The target is a TlpA family protein disulfide reductase from Aliikangiella.

Target sequence: MIVNQSDKQKNFTQIRKTIAYKFTLILFMNALFLAGCSQNGEFMLMNGEKRSLDDYQGSWVVVNFWAEWCAPCLEEVPELNKIHGTSADQPIQVIGVSFDPLENQQITAIINKWKIKYPVMASDPVPILPFGLPAQLPTNYLINPQGEVVEKLIGKQSAETILKAIGRTKNKN

Starting binder: QIDEEEFSKAFREFIEYAAEEMKNNDISLSEFRELAEAFFEAFGISPEDVDSFIDWDRFYESVKRRAQ

This is the structural model for those sequences.
Amino acid sequence: MIVNQSDKQKNFTQIRKTIAYKFTLILFMNALFLAGCSQNGEFMLMNGEKRSLDDYQGSWVVVNFWAEWCAPCLEEVPELNKIHGTSADQPIQVIGVSFDPLENQQITAIINKWKIKYPVMASDPVPILPFGLPAQLPTNYLINPQGEVVEKLIGKQSAETILKAIGRTKNKN
Amino acid sequence: QIDEEEFSKAFREFIEYAAEEMKNNDISLSEFRELAEAFFEAFGISPEDVDSFIDWDRFYESVKRRAQ
Repeated sequence: MIVNQSDKQKNFTQIRKTIAYKFTLILFMNALFLAGCSQNGEFMLMNGEKRSLDDYQGSWVVVNFWAEWCAPCLEEVPELNKIHGTSADQPIQVIGVSFDPLENQQITAIINKWKIKYPVMASDPVPILPFGLPAQLPTNYLINPQGEVVEKLIGKQSAETILKAIGRTKNKN
Repeated sequence: QIDEEEFSKAFREFIEYAAEEMKNNDISLSEFRELAEAFFEAFGISPEDVDSFIDWDRFYESVKRRAQ
């Protein structure tokens, strides 16, 4: 029943190698497959509304990826609450997306605990977005009033940095 | 270059794998952290970058909840 430290370390080292090999091979295989998928963005909000990114034309949209275990994601929430429903040259809408697939009850608990005041997508059905999970958190995708993704903001943002990103990207289209 | 859709699928598989290992092998927080770091590193994300956004105790407990 007692496993010595050397045997446990060797077994764990083999598990680590298996993970690295398996997921490195997956990345390599898919780097050769450059399929561009044009997606309009379809998702369910936690309030039960089925929405599309096309429904947000005429507004700036900030799609915010977060996770419960992501400390800077929690720190970002007050800043996102501050800009949601305000305007730059056009209205600004924030929509949260869980990095983890979570049940509705878990998402509701986090919304209440974190005091999230902007809409959040349900994890089921899986949101259809013109981007997938970012590899780092938080990540905010900025979508212009024409429905185009114009910037990927990696790391914690403030209301001010998001407004600056809007200012610099509105002239690209 | 990371394909975000492929990362999404791999992340779900990693979480399921890690949860099963916790159930079957009683892996510790430090062992779980090593598994997660190896996973992210396979996608080119350094341990330093991962550490900047993960609360390891919360992440470990989140995966443990799946193992129950």

Every structure and effect described here is a computed prediction, not a measurement.

## Step 1: position 59

Is there any binding benefit from Phe59His in the binder's fourth helix?

Result: None; it is a predicted liability, and the starting design remains the baseline. Both rings lie against the target's Trp69, but histidine is smaller and more polar, probably a poorer partner for the broad indole.

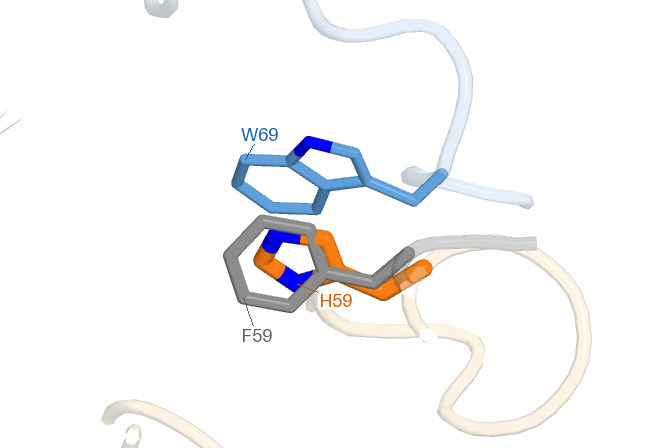
Phe59His beside Trp69, with the old side chain gray, the new one orange and the target blue. These views use one predicted model apiece and draw its polar contacts as dashes; the discussion ignores those that don't recur across predictions.

## Step 2: positions 53 and 58

Should I worry that Phe53Met with Arg58Leu might wreck binding?

Result: Yes, binding is predicted to worsen greatly, and both are dropped. In the baseline, Phe53 in helix 3 nestles among the target's Trp69, Pro72, Gln136 and Leu137, while Arg58 rests against Trp69. The variant cannot be placed reliably on the target, and neither replacement can be blamed individually.

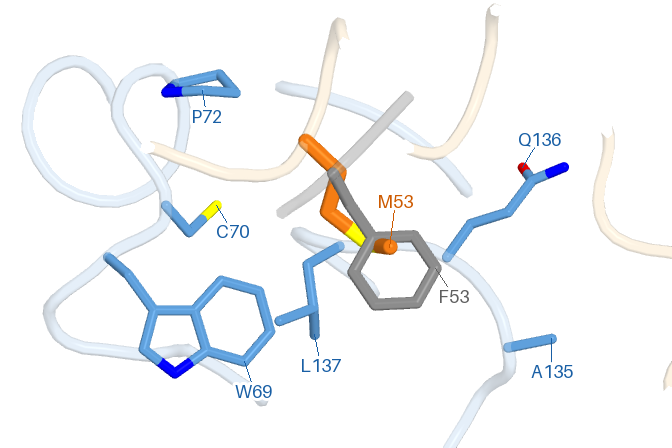
Phe53Met with target residues including Trp69, Pro72, Gln136 and Leu137.

## Step 3: position 58

Would one expect Arg58Met alone to bind less well than the baseline?

Result: No, better binding is predicted, and this becomes the baseline. Methionine keeps helix 4 against the target's Trp69 and also touches its Glu68. A flexible, uncharged chain may cover this surface better than arginine.

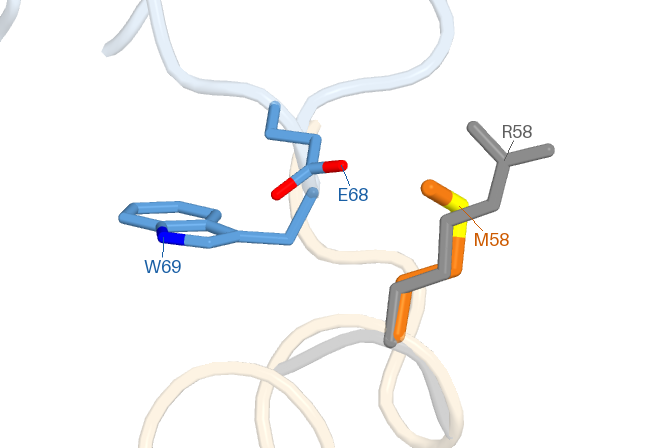
Arg58Met beside the target's Glu68 and Trp69.

## Step 4: positions 5 and 15

Does binding gain from Glu5Asn with Ile15Gln?

Result: Yes, a benefit is predicted, and both join the baseline. Neither original helix 1 residue has a consistent target contact. Asn5 now grazes the target's Gly36, Cys37 and Gly132, while Gln15 hydrogen-bonds to its Asp100. An amide suits that carboxylate, but the credit cannot be divided between the replacements.

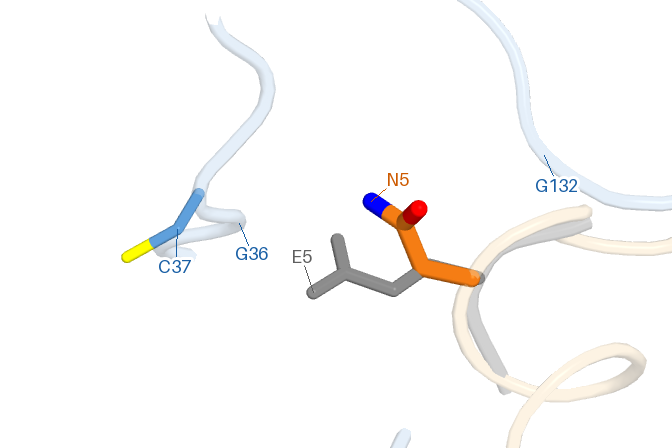
Glu5Asn near the target's Gly36, Cys37 and Gly132, with the old binder overlaid on the new pose.

## Step 5: positions 6 and 59

Could Glu6Ser with Phe59Met spoil binding?

Result: Yes, predicted binding weakens, so neither stays. Ser6 in helix 1 keeps contact with the target's Asn30 and adds a hydrogen bond to it, while Met59 still meets the target's Trp69. Elsewhere, the binder's Glu4 leaves the target's Gly132, and its Phe7 leaves the target's Phe99. Losing the phenyl ring at 59 may hurt, as in step 1, but that is not isolated here.

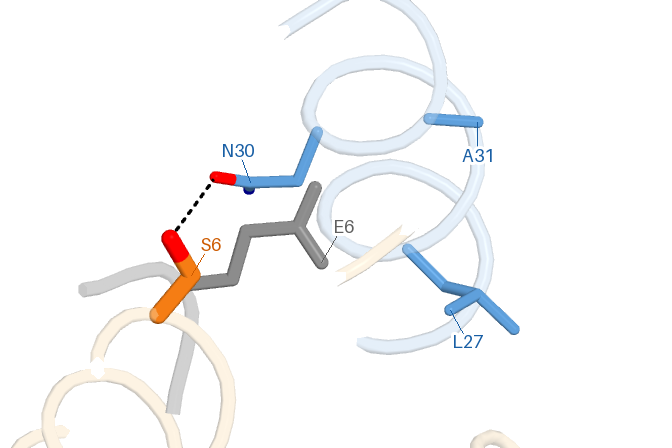
Glu6Ser near the target's Leu27, Asn30 and Ala31.

## Step 6: position 9

Is Lys9Gln expected to bind less well than the baseline?

Result: Yes, much weaker binding is predicted, and Lys9 stays. Neither side chain at this helix 1 position engages the target consistently, so local contacts do not explain the drop. The binder's Glu4 shifts from the target's Gly132 to Pro134 and Ala135, and its Phe7 again loses the target's Phe99, suggesting an indirect effect.

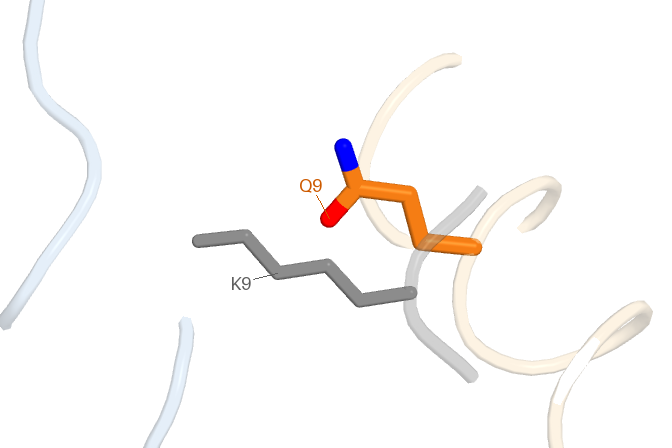
Lys9Gln, with no target residue close enough to draw.

## Step 7: position 4

Any binding benefit from Glu4Ala?

Result: None; it is predicted to be a large liability and is discarded. Glu4, early in helix 1, hydrogen-bonds to the target's Tyr141 and Gly132 backbone and forms a salt bridge with its Lys152. Alanine can do none of this and merely brushes the target's Val126. Losing that polar anchor plausibly explains the cost.

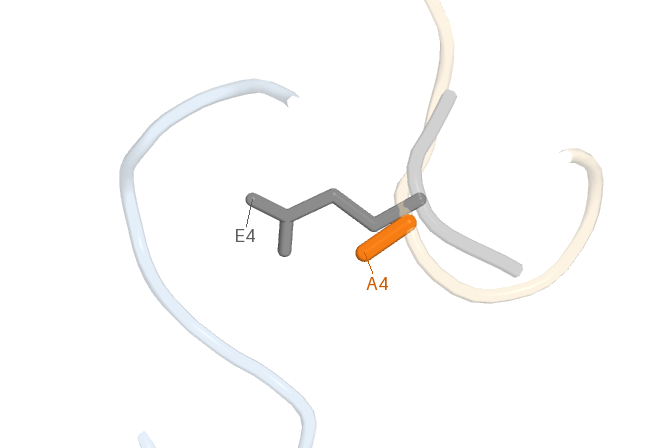
Glu4Ala, with the old binder overlaid on the new pose and no target residue close enough to draw.

## Step 8: position 25

Should I be concerned about Asn25Arg?

Result: Yes, binding is predicted to worsen, so Asn25 stays. It hydrogen-bonds from helix 1 to the target's Asn11, whereas the longer, charged arginine finds no lasting partner. The short amide seems to fit better, although the binder's Glu4 and Phe7 also shift as in step 6.

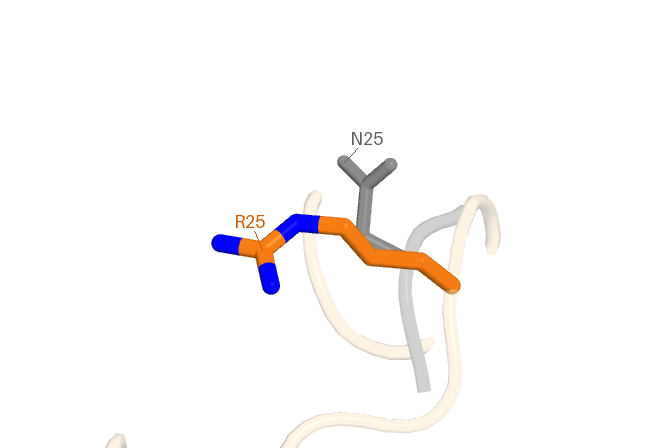
Asn25Arg, with the old binder overlaid on the new pose and no target residue close enough to draw.

## Step 9: position 39

Is Phe39Leu predicted to bind less well than the baseline?

Result: Yes, far weaker binding is expected, and Phe39 is retained. Its ring reaches from helix 2 to the target's Phe23, a contact leucine fails to hold. Hydrophobicity alone seems insufficient without the ring's reach and flat face. The binder's Glu4 and Phe7 shift here too.

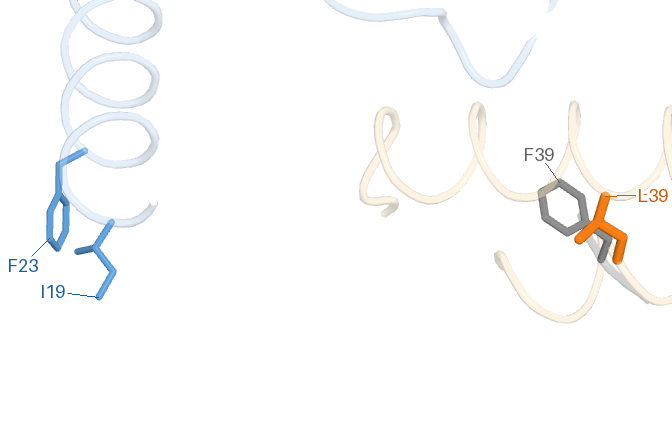
Phe39Leu near the target's Ile19 and Phe23.

## Step 10: positions 43 and 49

Do Phe43Ile and Asp49Asn together help binding?

Result: No, they are a large predicted liability, and both are dropped. Ile43 in helix 2 keeps phenylalanine's contact with the target's Leu27 and adds its Phe23. Asn49 in helix 3 loses aspartate's faint touch on the target's Gln136, as the binder's Ile45 also leaves that residue. These modest changes do not clearly explain the drop or assign blame.

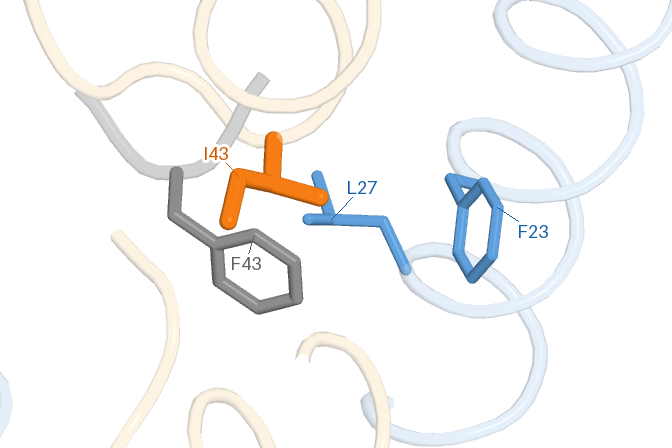
Phe43Ile beside the target's Phe23 and Leu27.

## Step 11: position 66

Might Arg66Lys damage binding?

Result: No, it seems to leave predicted binding alone, and the baseline stands. Arg66 in helix 4 only skims the target's Pro101. Lysine keeps the positive charge and loses that contact, which apparently matters little.

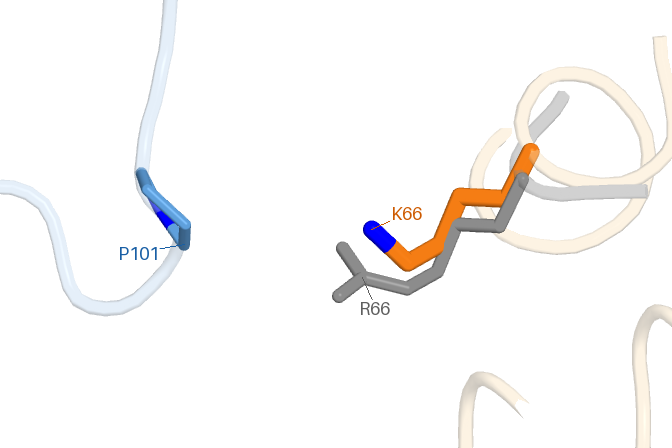
Arg66Lys near the target's Pro101.

## Step 12: position 12

Should Arg12Trp be expected to bind less well than the baseline?

Result: Yes, weaker binding is predicted, so Arg12 stays. From helix 1, arginine lies against the target's Pro101 and hydrogen-bonds to its Phe99 backbone. Tryptophan keeps only the proline contact, suggesting that this site needs a flexible hydrogen-bond donor more than bulk.

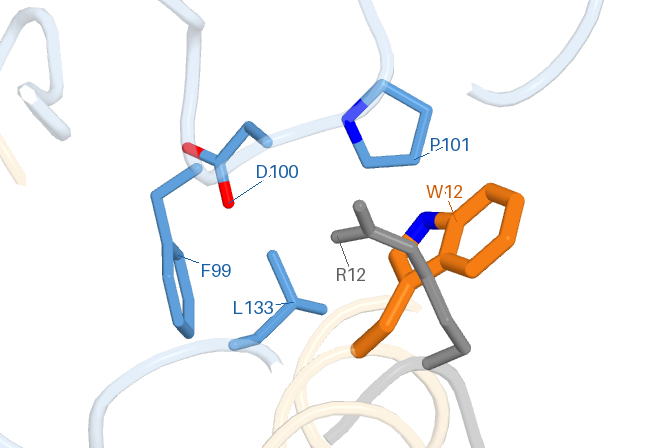
Arg12Trp with the target's Phe99, Asp100, Pro101 and Leu133.

## Step 13: position 40

Is there anything to gain from Phe40Tyr?

Result: Yes, a predicted benefit, and Tyr40 enters the baseline. This helix 2 ring, previously just brushing the target's Ala135, now grazes its Trp69 too. Elsewhere, the binder's Arg12 gains a salt bridge with the target's Asp100, and its Ile2 meets the target's Ala135. The added hydroxyl makes no evident hydrogen bond to the target, so the gain may be indirect.

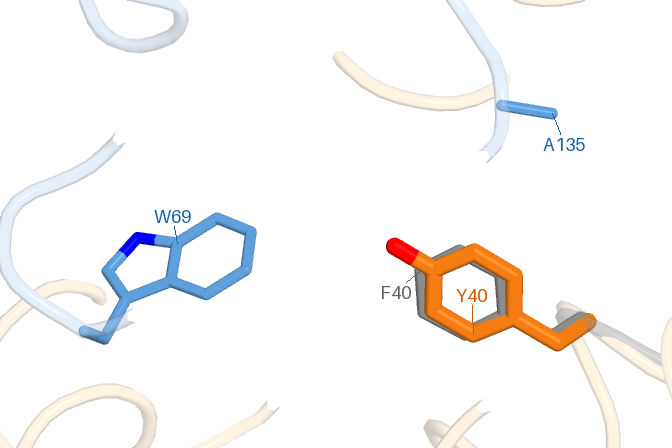
Phe40Tyr near the target's Trp69 and Ala135.

## Step 14: position 27

Is Ile27Val cause for worry?

Result: No, predicted binding is about the same, and the baseline is kept. Isoleucine in this binder loop has no regular target contact, and the smaller valine only grazes the target's Lys8. A new salt bridge from the binder's Glu31 to that lysine brings no evident advantage.

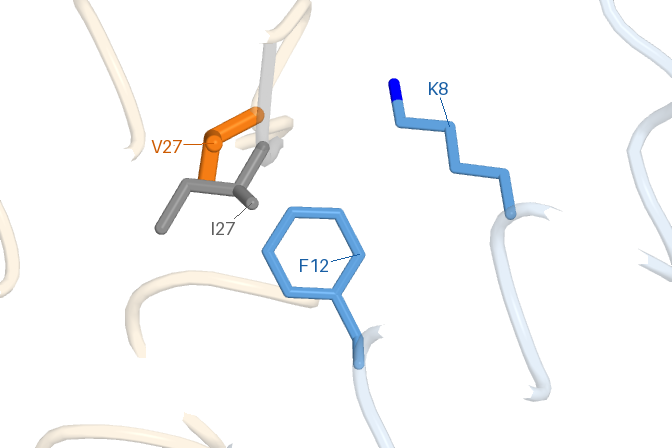
Ile27Val near the target's Lys8 and Phe12.

## Step 15: position 53

Would one expect Phe53Tyr to bind less well than the baseline?

Result: Yes, much weaker binding is predicted, and Phe53 remains. Tyrosine keeps phenylalanine's contacts and even adds a hydrogen bond to the target's Ala135 backbone. However, the binder's Arg12 loses its salt bridge with the target's Asp100, and its Ile45 leaves the target's Gln136. The pocket may be too snug for a hydroxyl, though the contacts do not establish this.

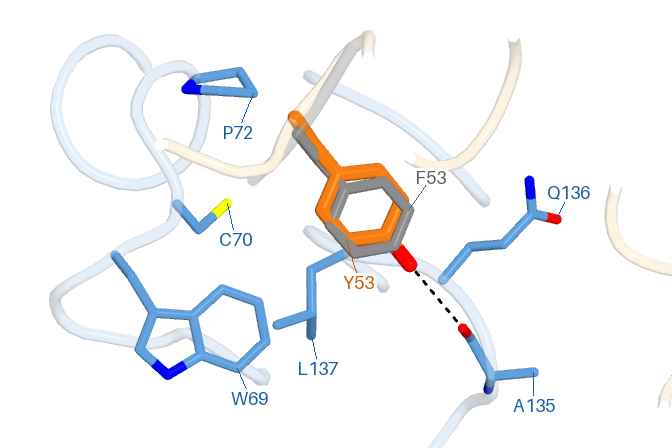
Phe53Tyr with target residues including Trp69, Pro72, Ala135, Gln136 and Leu137.

## Step 16: position 43

Any binding benefit from Phe43Tyr?

Result: No benefit and no harm are predicted, so Phe43 stays. Tyrosine trades contact with the target's Leu27 for a light touch on its Phe23. This part of helix 2 appears to tolerate either ring.

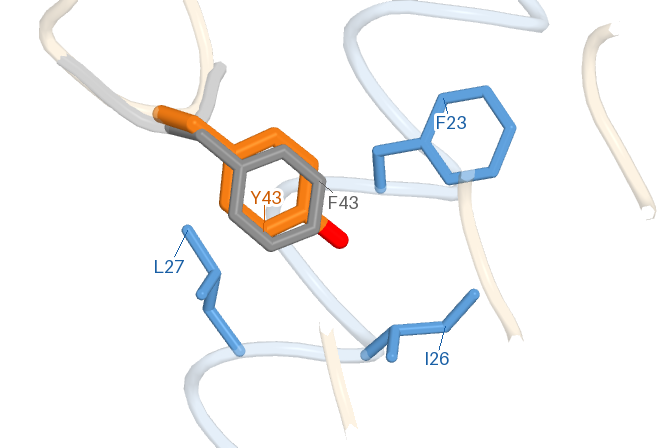
Phe43Tyr near the target's Phe23, Ile26 and Leu27.

## Step 17: positions 23 and 49

Should I worry about Lys23Arg with Asp49Glu?

Result: No, predicted binding holds level, and neither is adopted. The binder's position 23, in helix 1, stays clear of the target, while Glu49 skims the target's Gln136 as aspartate does. Both replacements conserve charge, which may be why they are tolerated.

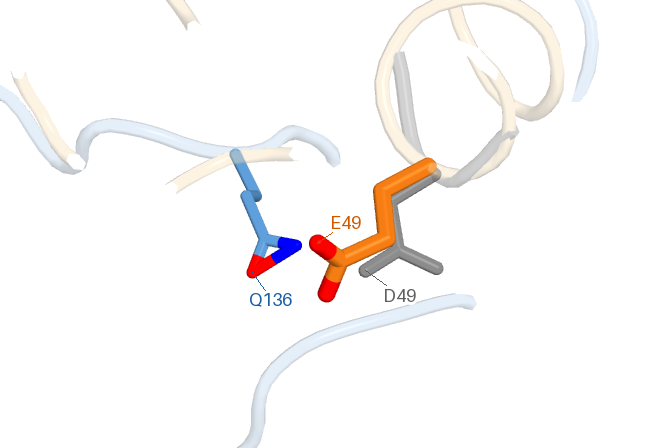
Asp49Glu near the target's Gln136.

## Step 18: position 2

Is weaker binding predicted for Ile2Tyr?

Result: No, comparable binding is expected, and the baseline stands. Near the binder's N-terminus, isoleucine touches the target's Ala135. Tyrosine instead lies among the target's Phe65, Val126, Pro127 and Leu133, with a backbone hydrogen bond to Leu133. Meanwhile, the binder's Glu4 loses its hydrogen bonds to the target's Gly132 and Tyr141, so gains and losses may cancel.

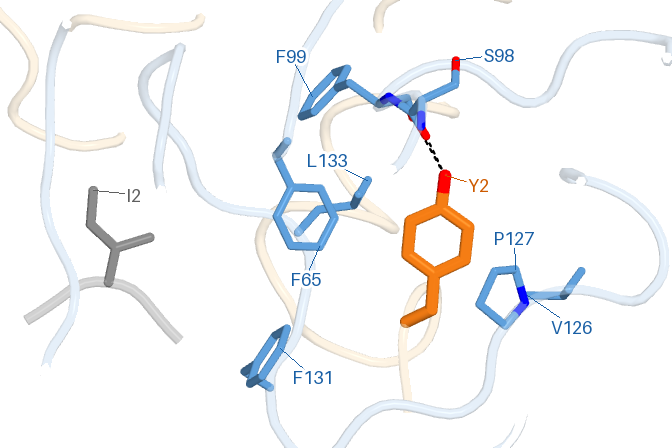
Ile2Tyr with target residues including Phe65, Val126, Pro127 and Leu133, the old binder overlaid on the new pose.

## What the predictions favor

The best design comes from step 13 and carries Glu5Asn, Ile15Gln, Phe40Tyr and Arg58Met. Its interface is confidently modelled, and it is predicted to bind far better than the start.

Final binder: QIDENEFSKAFREFQEYAAEEMKNNDISLSEFRELAEAFYEAFGISPEDVDSFIDWDMFYESVKRRAQ

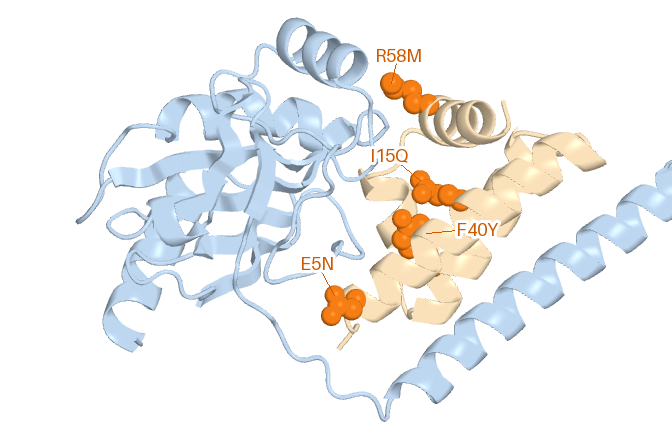
The final complex, with the target pale blue, the binder pale orange and side chains that differ from the start as orange spheres.

Around the target's Trp69, the predictions favor phenylalanine at binder positions 53 and 59, methionine at 58 and tyrosine at 40. Along the target's helix from Phe12 to Leu27, they favor a hydrophobic face that includes the binder's Phe39, an aromatic ring at 43, and the untested Phe14 and Leu35. The binder's Phe7 and Phe11, also untested, cover the target's Phe99.

Polar groups are favored where they have partners: the binder's Glu4 with the target's Tyr141 and Lys152, its Arg12 with the target's Phe99 backbone and Asp100, and its Asn25 with the target's Asn11. The binder's Gln15 also meets Asp100, though its benefit is seen only together with Asn5.

The predictions argue against stripping these polar groups, shrinking Phe39, making position 53 or 59 more polar, or swapping Lys9 for glutamine despite its lack of target contacts. Conservative replacements at binder positions 23, 27, 49 and 66 can be tolerated, but extra contacts alone do not ensure better predicted binding.